The binder covers a patch of strand edge, loops and a short helix on a Fusarium cupin 2 conserved barrel domain-containing protein, and two of its own helices make the contacts. Every structure and outcome here is computed, and no binding has been measured.

Target: MADQQLPAPKRFITGHDYDGKAIFDTQLSDEMPTKILTNYNFRLGYVTRGIPVDLTGNSDIKAYQSYITEPPGLVLHGGSILRFVDFPPGEGDMHRTLSIDYGVVLEGEMKLVLDSGESRVLRRGDVAVQRGTMHQWVNLDQEKWARMMFVLQESKPITVSSSGEELKEELGGLGDEVRPST

Starting binder and first working design: SYKRELRRLLRQAARAAESGGLSAEEALELVEELRRAWFKVQREARPYRERAAARRAAGESAEEHEEYLEEVKEAVKELRRIFRELQRVIDGI

Predicted complex (target, then binder):
Amino acid sequence: MADQQLPAPKRFITGHDYDGKAIFDTQLSDEMPTKILTNYNFRLGYVTRGIPVDLTGNSDIKAYQSYITEPPGLVLHGGSILRFVDFPPGEGDMHRTLSIDYGVVLEGEMKLVLDSGESRVLRRGDVAVQRGTMHQWVNLDQEKWARMMFVLQESKPITVSSSGEELKEELGGLGDEVRPST
Amino acid sequence: SYKRELRRLLRQAARAAESGGLSAEEALELVEELRRAWFKVQREARPYRERAAARRAAGESAEEHEEYLEEVKEAVKELRRIFRELQRVIDGI
């Protein structure tokens, strides 16, 4: 029941042959590297460095390959991360990243709880755009796993208007399992 | 309680990891068993959190509920440590 995980999704990467025709990449597995955490399964779908992204010579693929054996933190400085997250029933960790996060619910329903106490329930297809906010994801289902996909892009530091204080990355309990962003 | 069951499983998993004889498949099985136990603890803890919040809002003592929740926090710290160890085995490092 609670241990009946969702089937692992595949991720397909494309590229070009010597003549510039579009092809599928065959160097990398279609299965994303998975890290099993106490409250999540994290899957590293892709990374990029820089904007605009340099696709020549497979430089982006090589960057991504370097993280397969040593996963990055939640945010890649100077870049972006595509991450799939499977959520068992229950609560995730309250945390903040210095990023803009595009998150979509692919399976099940997820509650987004902010440190103000405000919350929203997102159903399949609903999107959260998070702007460096302290938050917690909660799977309210007592038996079924849920799935979200995220793209995180590094943000500049956030200054609180009233105090001048700079908001920081705060990993909470995730910091026991995930390294700080670099 | 499910908290005691989780702690018992954590001790078993720690001993297995320390022995150095786990295969990746065995480590994965332990992770899944520990997670199932953790899910049960989370369900058990939810009414404790709700009752503690209600008693605090009413100006009443919530010490019994908060003691339980603190023990759950300690258990999850150990669980996370064990998951890191088991994940290394699963990854083959």
């Amino acid at each position: 029941m609670a241990d009946q995980q969702l089937p692992a999704p595949k991720r397909f990467i494309t590229g070009h042959d010597y003549d510039g025709k579009a092809i599928f990449d065959t160097q990398l597995s279609d299965e994303m590297p998975t890290k099993i955490l106490t409250n999540y399964n994290f899957r590293l779908g892709y990374v990029t460095r820089g904007i605009p992204v340099d696709l020549t010579g497979n430089s982006d693929i090589k960057a991504y390959q370097s993280y397969i054996t040593e996963p990055p933190g939640l945010v890649l400085h100077g870049g972006s991360i595509l991450r799939f997250v499977d959520f068992p029933p229950g609560e995730g960790d309250m945390h903040r990243t210095l990023s803009i996060d595009y998150g979509v619910v692919l399976e099940g329903e997820m509650k987004l709880v902010l440190d103000s106490g405000e919350s929203r329930v997102l159903r399949r297809g609903d999107v959260a755009v998070q702007r460096g906010t302290m938050h917690q994801w909660v799977n309210l289902d007592q038996e079924k796993w849920a799935r979200m996909m995220f793209v995180l892009q590094e943000s500049k530091p956030i200054t609180v208007s009233s105090s001048g204080e700079e908001l920081k990355e705060e990993l909470g309990g995730l910091g026991d399992e995930v390294r700080p962003s670099t | 309680s499910y908290k005691r069951e989780l702690r018992r499983l954590l001790r078993q998993a720690a001993r297995a990891a320390e022995s150095g004889g786990l295969s990746a498949e065995e480590a994965l099985e332990l992770v899944e068993e520990l997670r199932r136990a953790w899910f049960k603890v989370q369900r058990e803890a939810r009414p404790y959190r709700e009752r503690a919040a209600a008693r605090r809002a009413a100006g009443e003592s919530a010490e019994e509920h908060e003691e339980y929740l603190e023990e759950v926090k300690e258990a999850v710290k150990e669980l996370r440590r064990i998951f890191r160890e088991l994940q290394r085995v699963i990854d083959g490092i």

Replacements are always in the binder, and each variant is made from and compared with the current working design.

## Variant 1: positions 83 and 87

This variant has glutamate in place of Phe83, which rests on target Leu37 and Thr38, and histidine in place of Gln87, which hydrogen-bonds to the target's Ile36 backbone. It ranks far worse, with no reliable docking. Putting charge on a nonpolar patch may be costly.

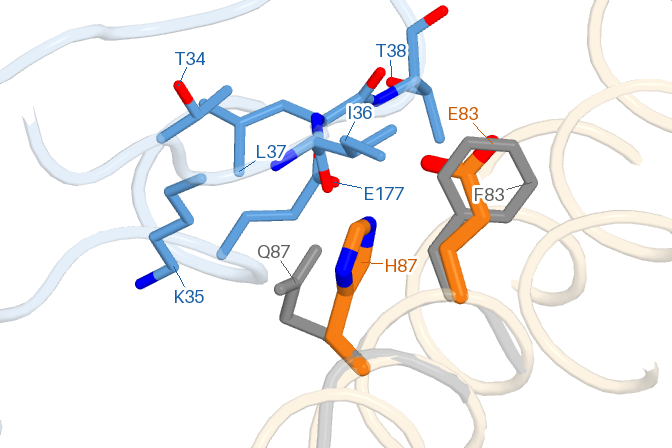
Glu83 and His87 overlaid on the earlier pose near target Ile36, Leu37 and Thr38, with old side chains gray, new ones orange and target residues blue. In every panel, a dashed line is a polar contact in that particular model; the text follows the consensus of the predictions, so the two can differ.

## Variant 2: positions 32, 49 and 83

Methionine goes in place of Glu32, glutamine in place of Arg49 and tyrosine in place of Phe83. The originals contact target Gln5, Glu91 and Leu37/Thr38, respectively. Binding is predicted to weaken, and the pose is uncertain. Giving up the Glu91 salt bridge could contribute.

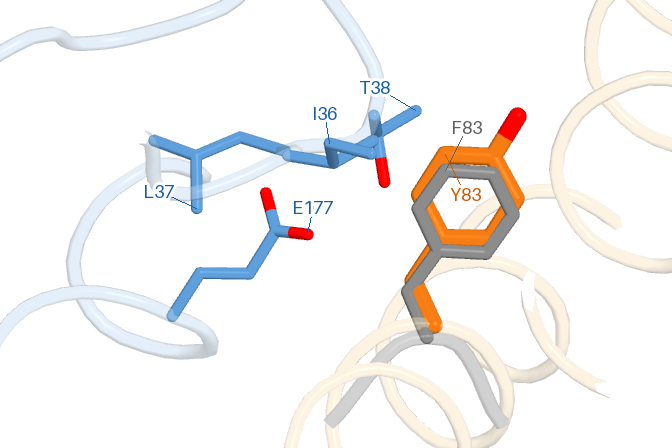
Tyrosine in place of Phe83, near target Ile36, Leu37 and Thr38.

## Variant 3: positions 35, 42 and 83

Here tyrosine stands in place of Arg35, glutamate in place of Gln42 and leucine in place of Phe83. The old residues touch target Asn41/Trp145, the Glu91 backbone and Leu37/Thr38, respectively. The variant is predicted to bind much worse and finds no dependable pose. Glu42 might repel target Glu91.

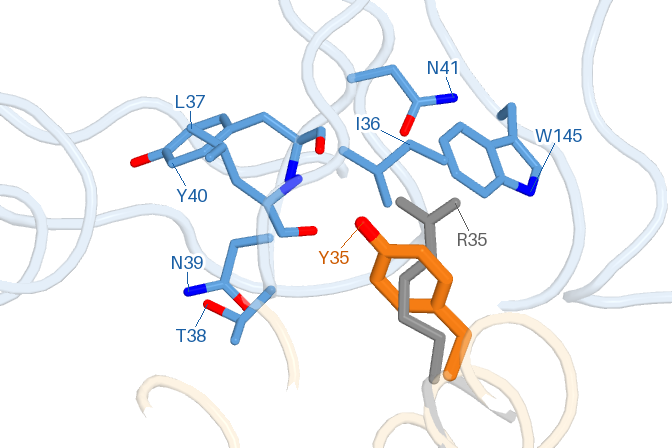
Tyr35 overlaid on the earlier pose near target Asn41 and Trp145.

## Variant 4: positions 35 and 80

Histidine in place of Arg35, the partner of target Asn41 and Trp145, comes with tryptophan in place of Arg80, which salt-bridges target Asp93 and Glu177. The pair is predicted to destabilize the complex greatly. No convincing pose emerges, though a bulky indole may fit that acidic site poorly.

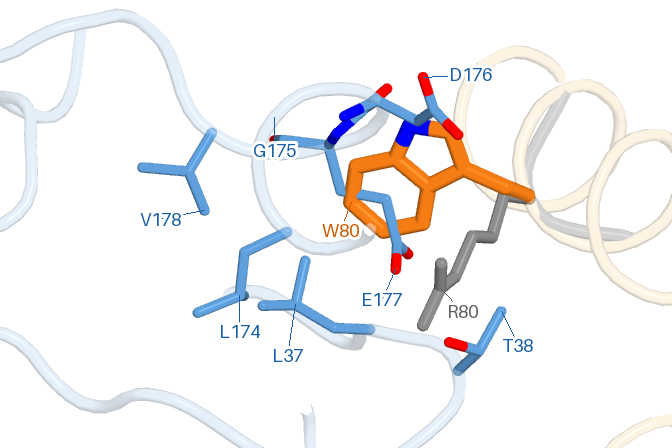
Trp80 overlaid on the earlier pose near target Thr38, Asp176 and Glu177.

## Variant 5: positions 47 and 80

Glycine goes in place of Pro47, which has no lasting target contact, and methionine in place of Arg80, with its bridges to target Asp93 and Glu177. This ranks better and becomes the working design.

Met80 loses the bridges but still lies against target Thr38, Asp176 and Glu177, while binder Phe83 and Gln87 gain packing on target Ile36. Removing a mid-helix proline may let the binder settle differently, but neither replacement is tested alone.

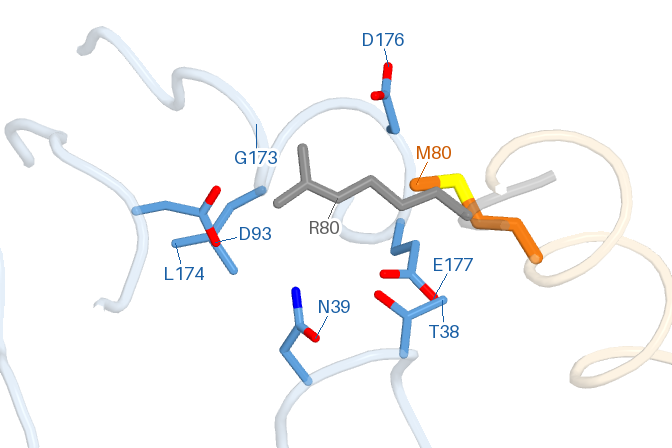
Methionine in place of Arg80, near target Thr38, Asp176 and Glu177.

## Variant 6: positions 32, 35 and 39

The replacements are glutamine in place of Glu32, near the like-charged target Asp3; tyrosine in place of Arg35, which hydrogen-bonds to target Gln5, Leu37, Tyr40 and Asn41; and isoleucine in place of Phe39, which covers target Pro88 and Trp145. Together they are predicted to weaken binding sharply. Without a trustworthy pose, the cause stays open.

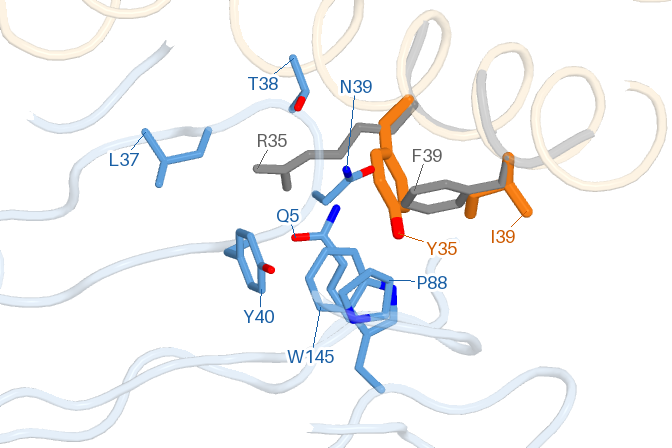
Tyr35 and Ile39 overlaid on the earlier pose near target Pro88 and Trp145.

## Variant 7: positions 32, 36 and 83

Glutamine goes in place of both Glu32, near target Asp3, and Arg36, which grazes target Ala2. Tyrosine goes in place of Phe83, which sits on target Ile36 through Thr38. The result ranks far worse and docks uncertainly. Tyrosine's hydroxyl may be awkward to bury there.

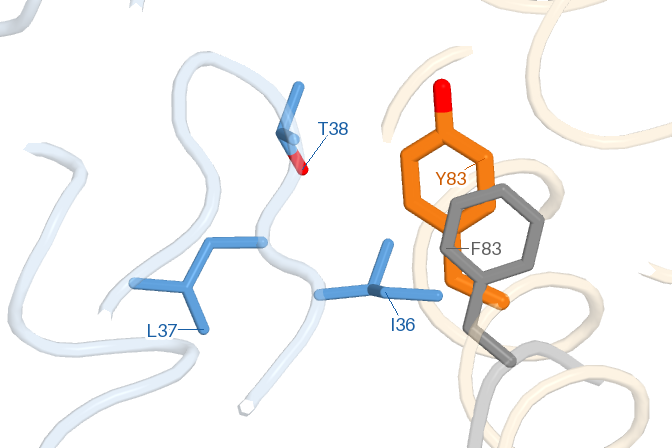
Tyrosine in place of Phe83, beside target Ile36, Leu37 and Thr38.

## Variant 8: positions 32, 35 and 80

Lysine stands in place of both Glu32, near target Asp3, and Arg35, with its hydrogen-bond network. Arginine returns in place of Met80, which lies on target Thr38, Asp176 and Glu177. This is predicted to bind worse.

Arg80 bridges both acids, but Lys32 only brushes target Gln5, and Lys35 keeps arginine's contacts except the bond to Gln5. That weaker hold on the target's N-terminus may matter.

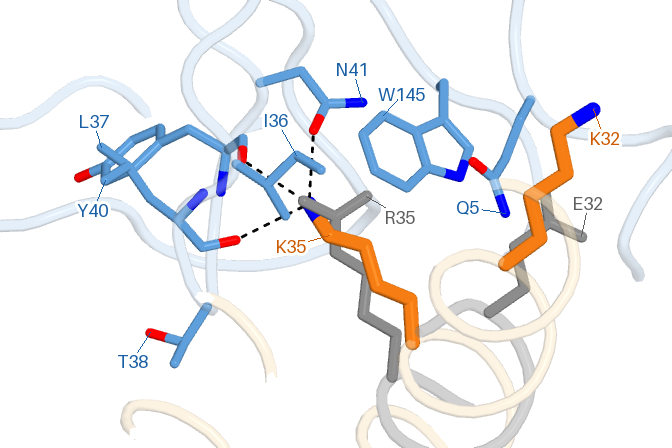
Lysines in place of Glu32 and Arg35, near target Gln5, Asn41 and Trp145.

## Variant 9: positions 42, 73 and 80

Lysine goes in place of Gln42, now only skimming target Asn39; glutamate in place of Lys73, which has no stable target contact; and arginine in place of Met80, against target Thr38, Asp176 and Glu177. The set is predicted to stabilize the complex and becomes the working design.

Lys42 hydrogen-bonds to target Asn39 and the Glu91 backbone, Arg80 bridges target Asp176 and Glu177, and binder Glu32 regains target Gln5. Glu73 makes no lasting contact. Positive charges plausibly suit these acidic regions, though the credit cannot be divided.

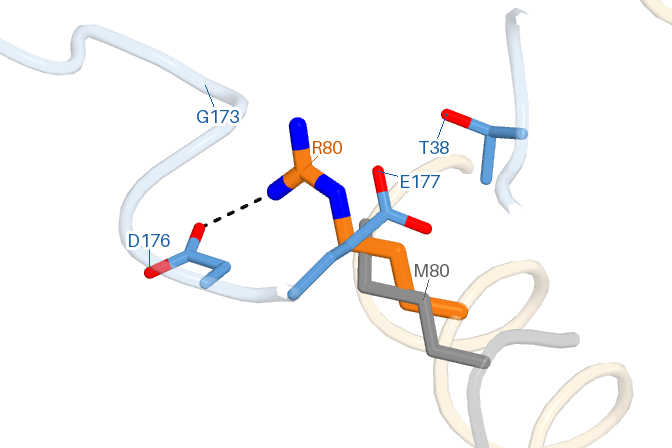
Arginine in place of Met80, near target Thr38, Asp176 and Glu177.

## Variant 10: positions 35 and 39

Tyrosine in place of Arg35 accompanies valine in place of Phe39. The arginine bonds to target Leu37, Tyr40 and Asn41 and lies on Pro88 and Trp145; the phenylalanine covers target Pro89 and Gly90. Binding is predicted to strengthen, and both replacements join the working design.

Tyr35 keeps the backbone bonds to target Leu37 and Tyr40 while packing against Gln5, Ile36 and Trp145. Val39 rests on target Pro89, whose backbone now bonds to binder Lys42. Since Tyr35 also appears in variants 3 and 6, its value probably depends on its neighbors, perhaps the small valine or Lys42.

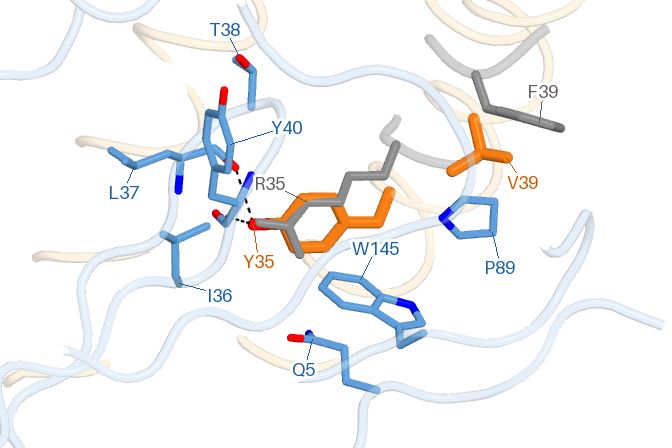
Tyrosine in place of Arg35 and valine in place of Phe39, near target Ile36, Pro89 and Trp145.

## Variant 11: positions 36, 46 and 87

Isoleucine goes in place of Arg36, which grazes target Ala2; serine in place of Arg46, which bridges target Glu91; and isoleucine in place of Gln87, which bonds to the target backbone at Thr34 and Ile36. The variant ranks far worse, with no settled pose. Losing the bridge and backbone bonds is a plausible cause.

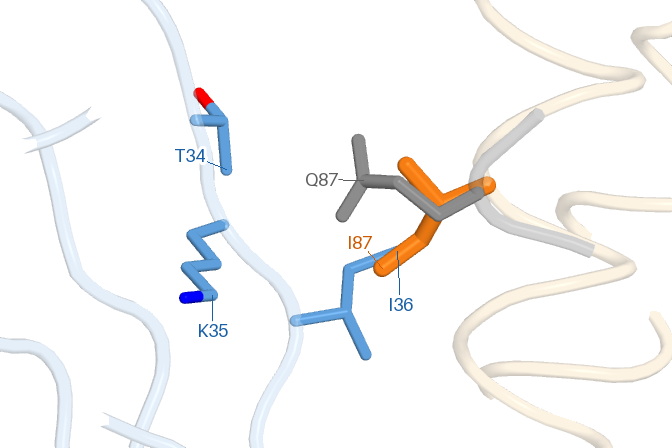
Ile87 overlaid on the earlier pose near target Thr34, Lys35 and Ile36.

## Variant 12: positions 36 and 38

This one has tyrosine in place of Arg36, lightly touching target Ala2, and serine in place of Trp38, which hydrogen-bonds to target Thr38 and Asn39. It is predicted to destabilize the complex.

Tyr36 lies against target Met1 and Ala2, but Ser38 holds nothing steadily, and binder Lys42 trades its bonds to target Pro89 and Glu91 for one to Thr38. Packing on a chain end probably cannot repay those losses.

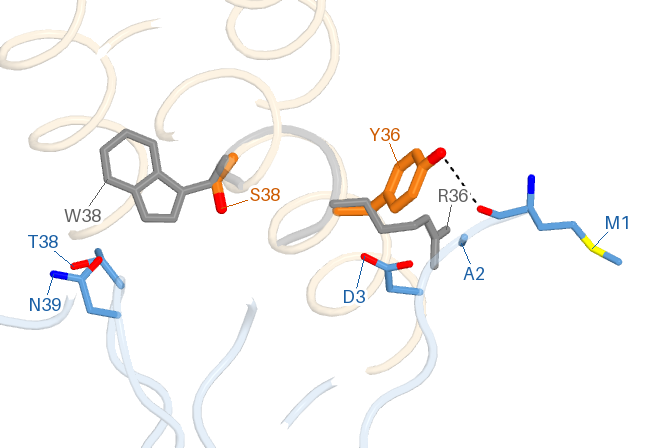
Tyrosine in place of Arg36 and serine in place of Trp38, near target Met1, Ala2, Thr38 and Asn39.

## Variant 13: positions 36 and 42

Leucine goes in place of Arg36, at the fringe by target Ala2, and proline in place of Lys42, which bonds to target Asn39, Pro89 and Glu91. The variant is predicted to bind far worse, and its placement is unreliable. Proline cannot donate those bonds and may kink the helix.

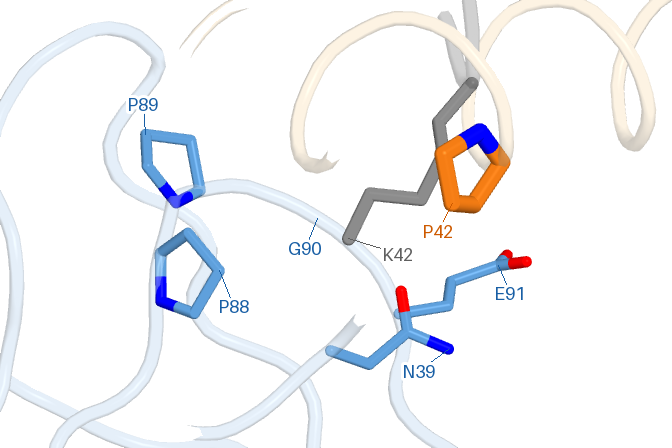
Pro42 overlaid on the earlier pose near target Asn39, Pro89 and Glu91.

## Variant 14: positions 32 and 90

Glutamine stands in place of Glu32, which bonds to the target's Gln5 backbone, and tyrosine in place of Ile90, which just reaches target Ile36. Binding is predicted to weaken greatly.

Gln32 only brushes target Gln5, binder Tyr35 loses its packing there, and Tyr90 finds no steady partner. Glutamate may be the better acceptor for that backbone, although the contacts hardly explain so large a drop.

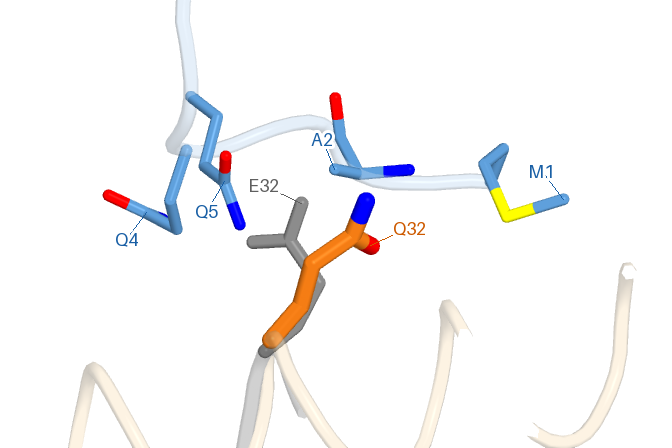
Glutamine in place of Glu32, near target Gln4 and Gln5.

## Variant 15: positions 79 and 87

Alanine goes in place of Leu79, which rests on target Thr38, and glutamate in place of Gln87, which bonds to target Thr34 and Ile36. This ranks far worse.

Ala79 scarcely reaches target Thr38. Glu87 gains a salt bridge to target Lys35 and keeps a backbone bond to Ile36, but loses the Thr34 bond and the Ile36 packing. An amide can both donate and accept, which may suit this strand edge better.

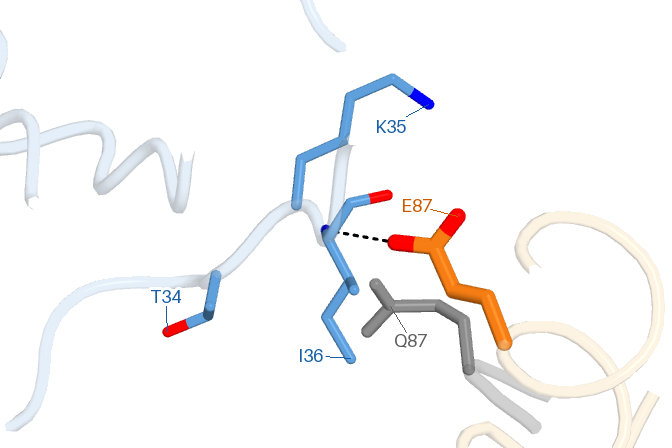
Glutamate in place of Gln87, near target Thr34, Lys35 and Ile36.

## The overall picture

The best design is variant 10, which carries Tyr35, Val39, Lys42, Gly47 and Glu73. It ranks far better than the start, with a confidently predicted interface.

Final binder: SYKRELRRLLRQAARAAESGGLSAEEALELVEELYRAWVKVKREARGYRERAAARRAAGESAEEHEEYLEEVEEAVKELRRIFRELQRVIDGI

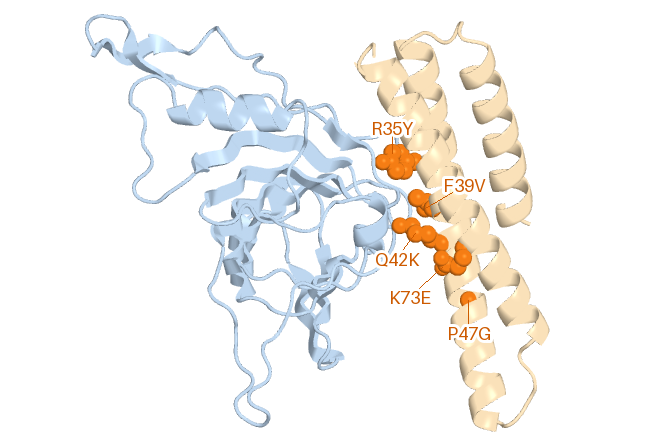
The final complex, target pale blue and binder pale orange, with side chains that differ from the start as orange spheres.

Because replacements always come in groups, position-level lessons are inferences. The predictions favor nonpolar cover over target Ile36 through Thr38 from binder Val31, Leu79 and Phe83, plus hydrogen bonds to the target backbone from Glu32, Tyr35, Trp38, Arg43 and Gln87. Tyr35 is favored when accompanied by Val39 and Lys42.

They also favor positive charge near the target's acids: binder Lys42, Arg46 and Arg49 around Glu91, and Arg80 by Asp176, although methionine is tolerated at 80. They argue against replacing binder Glu32, Phe83 or Gln87, shrinking Trp38 or Leu79, and putting glutamate or proline at 42 or tryptophan at 80.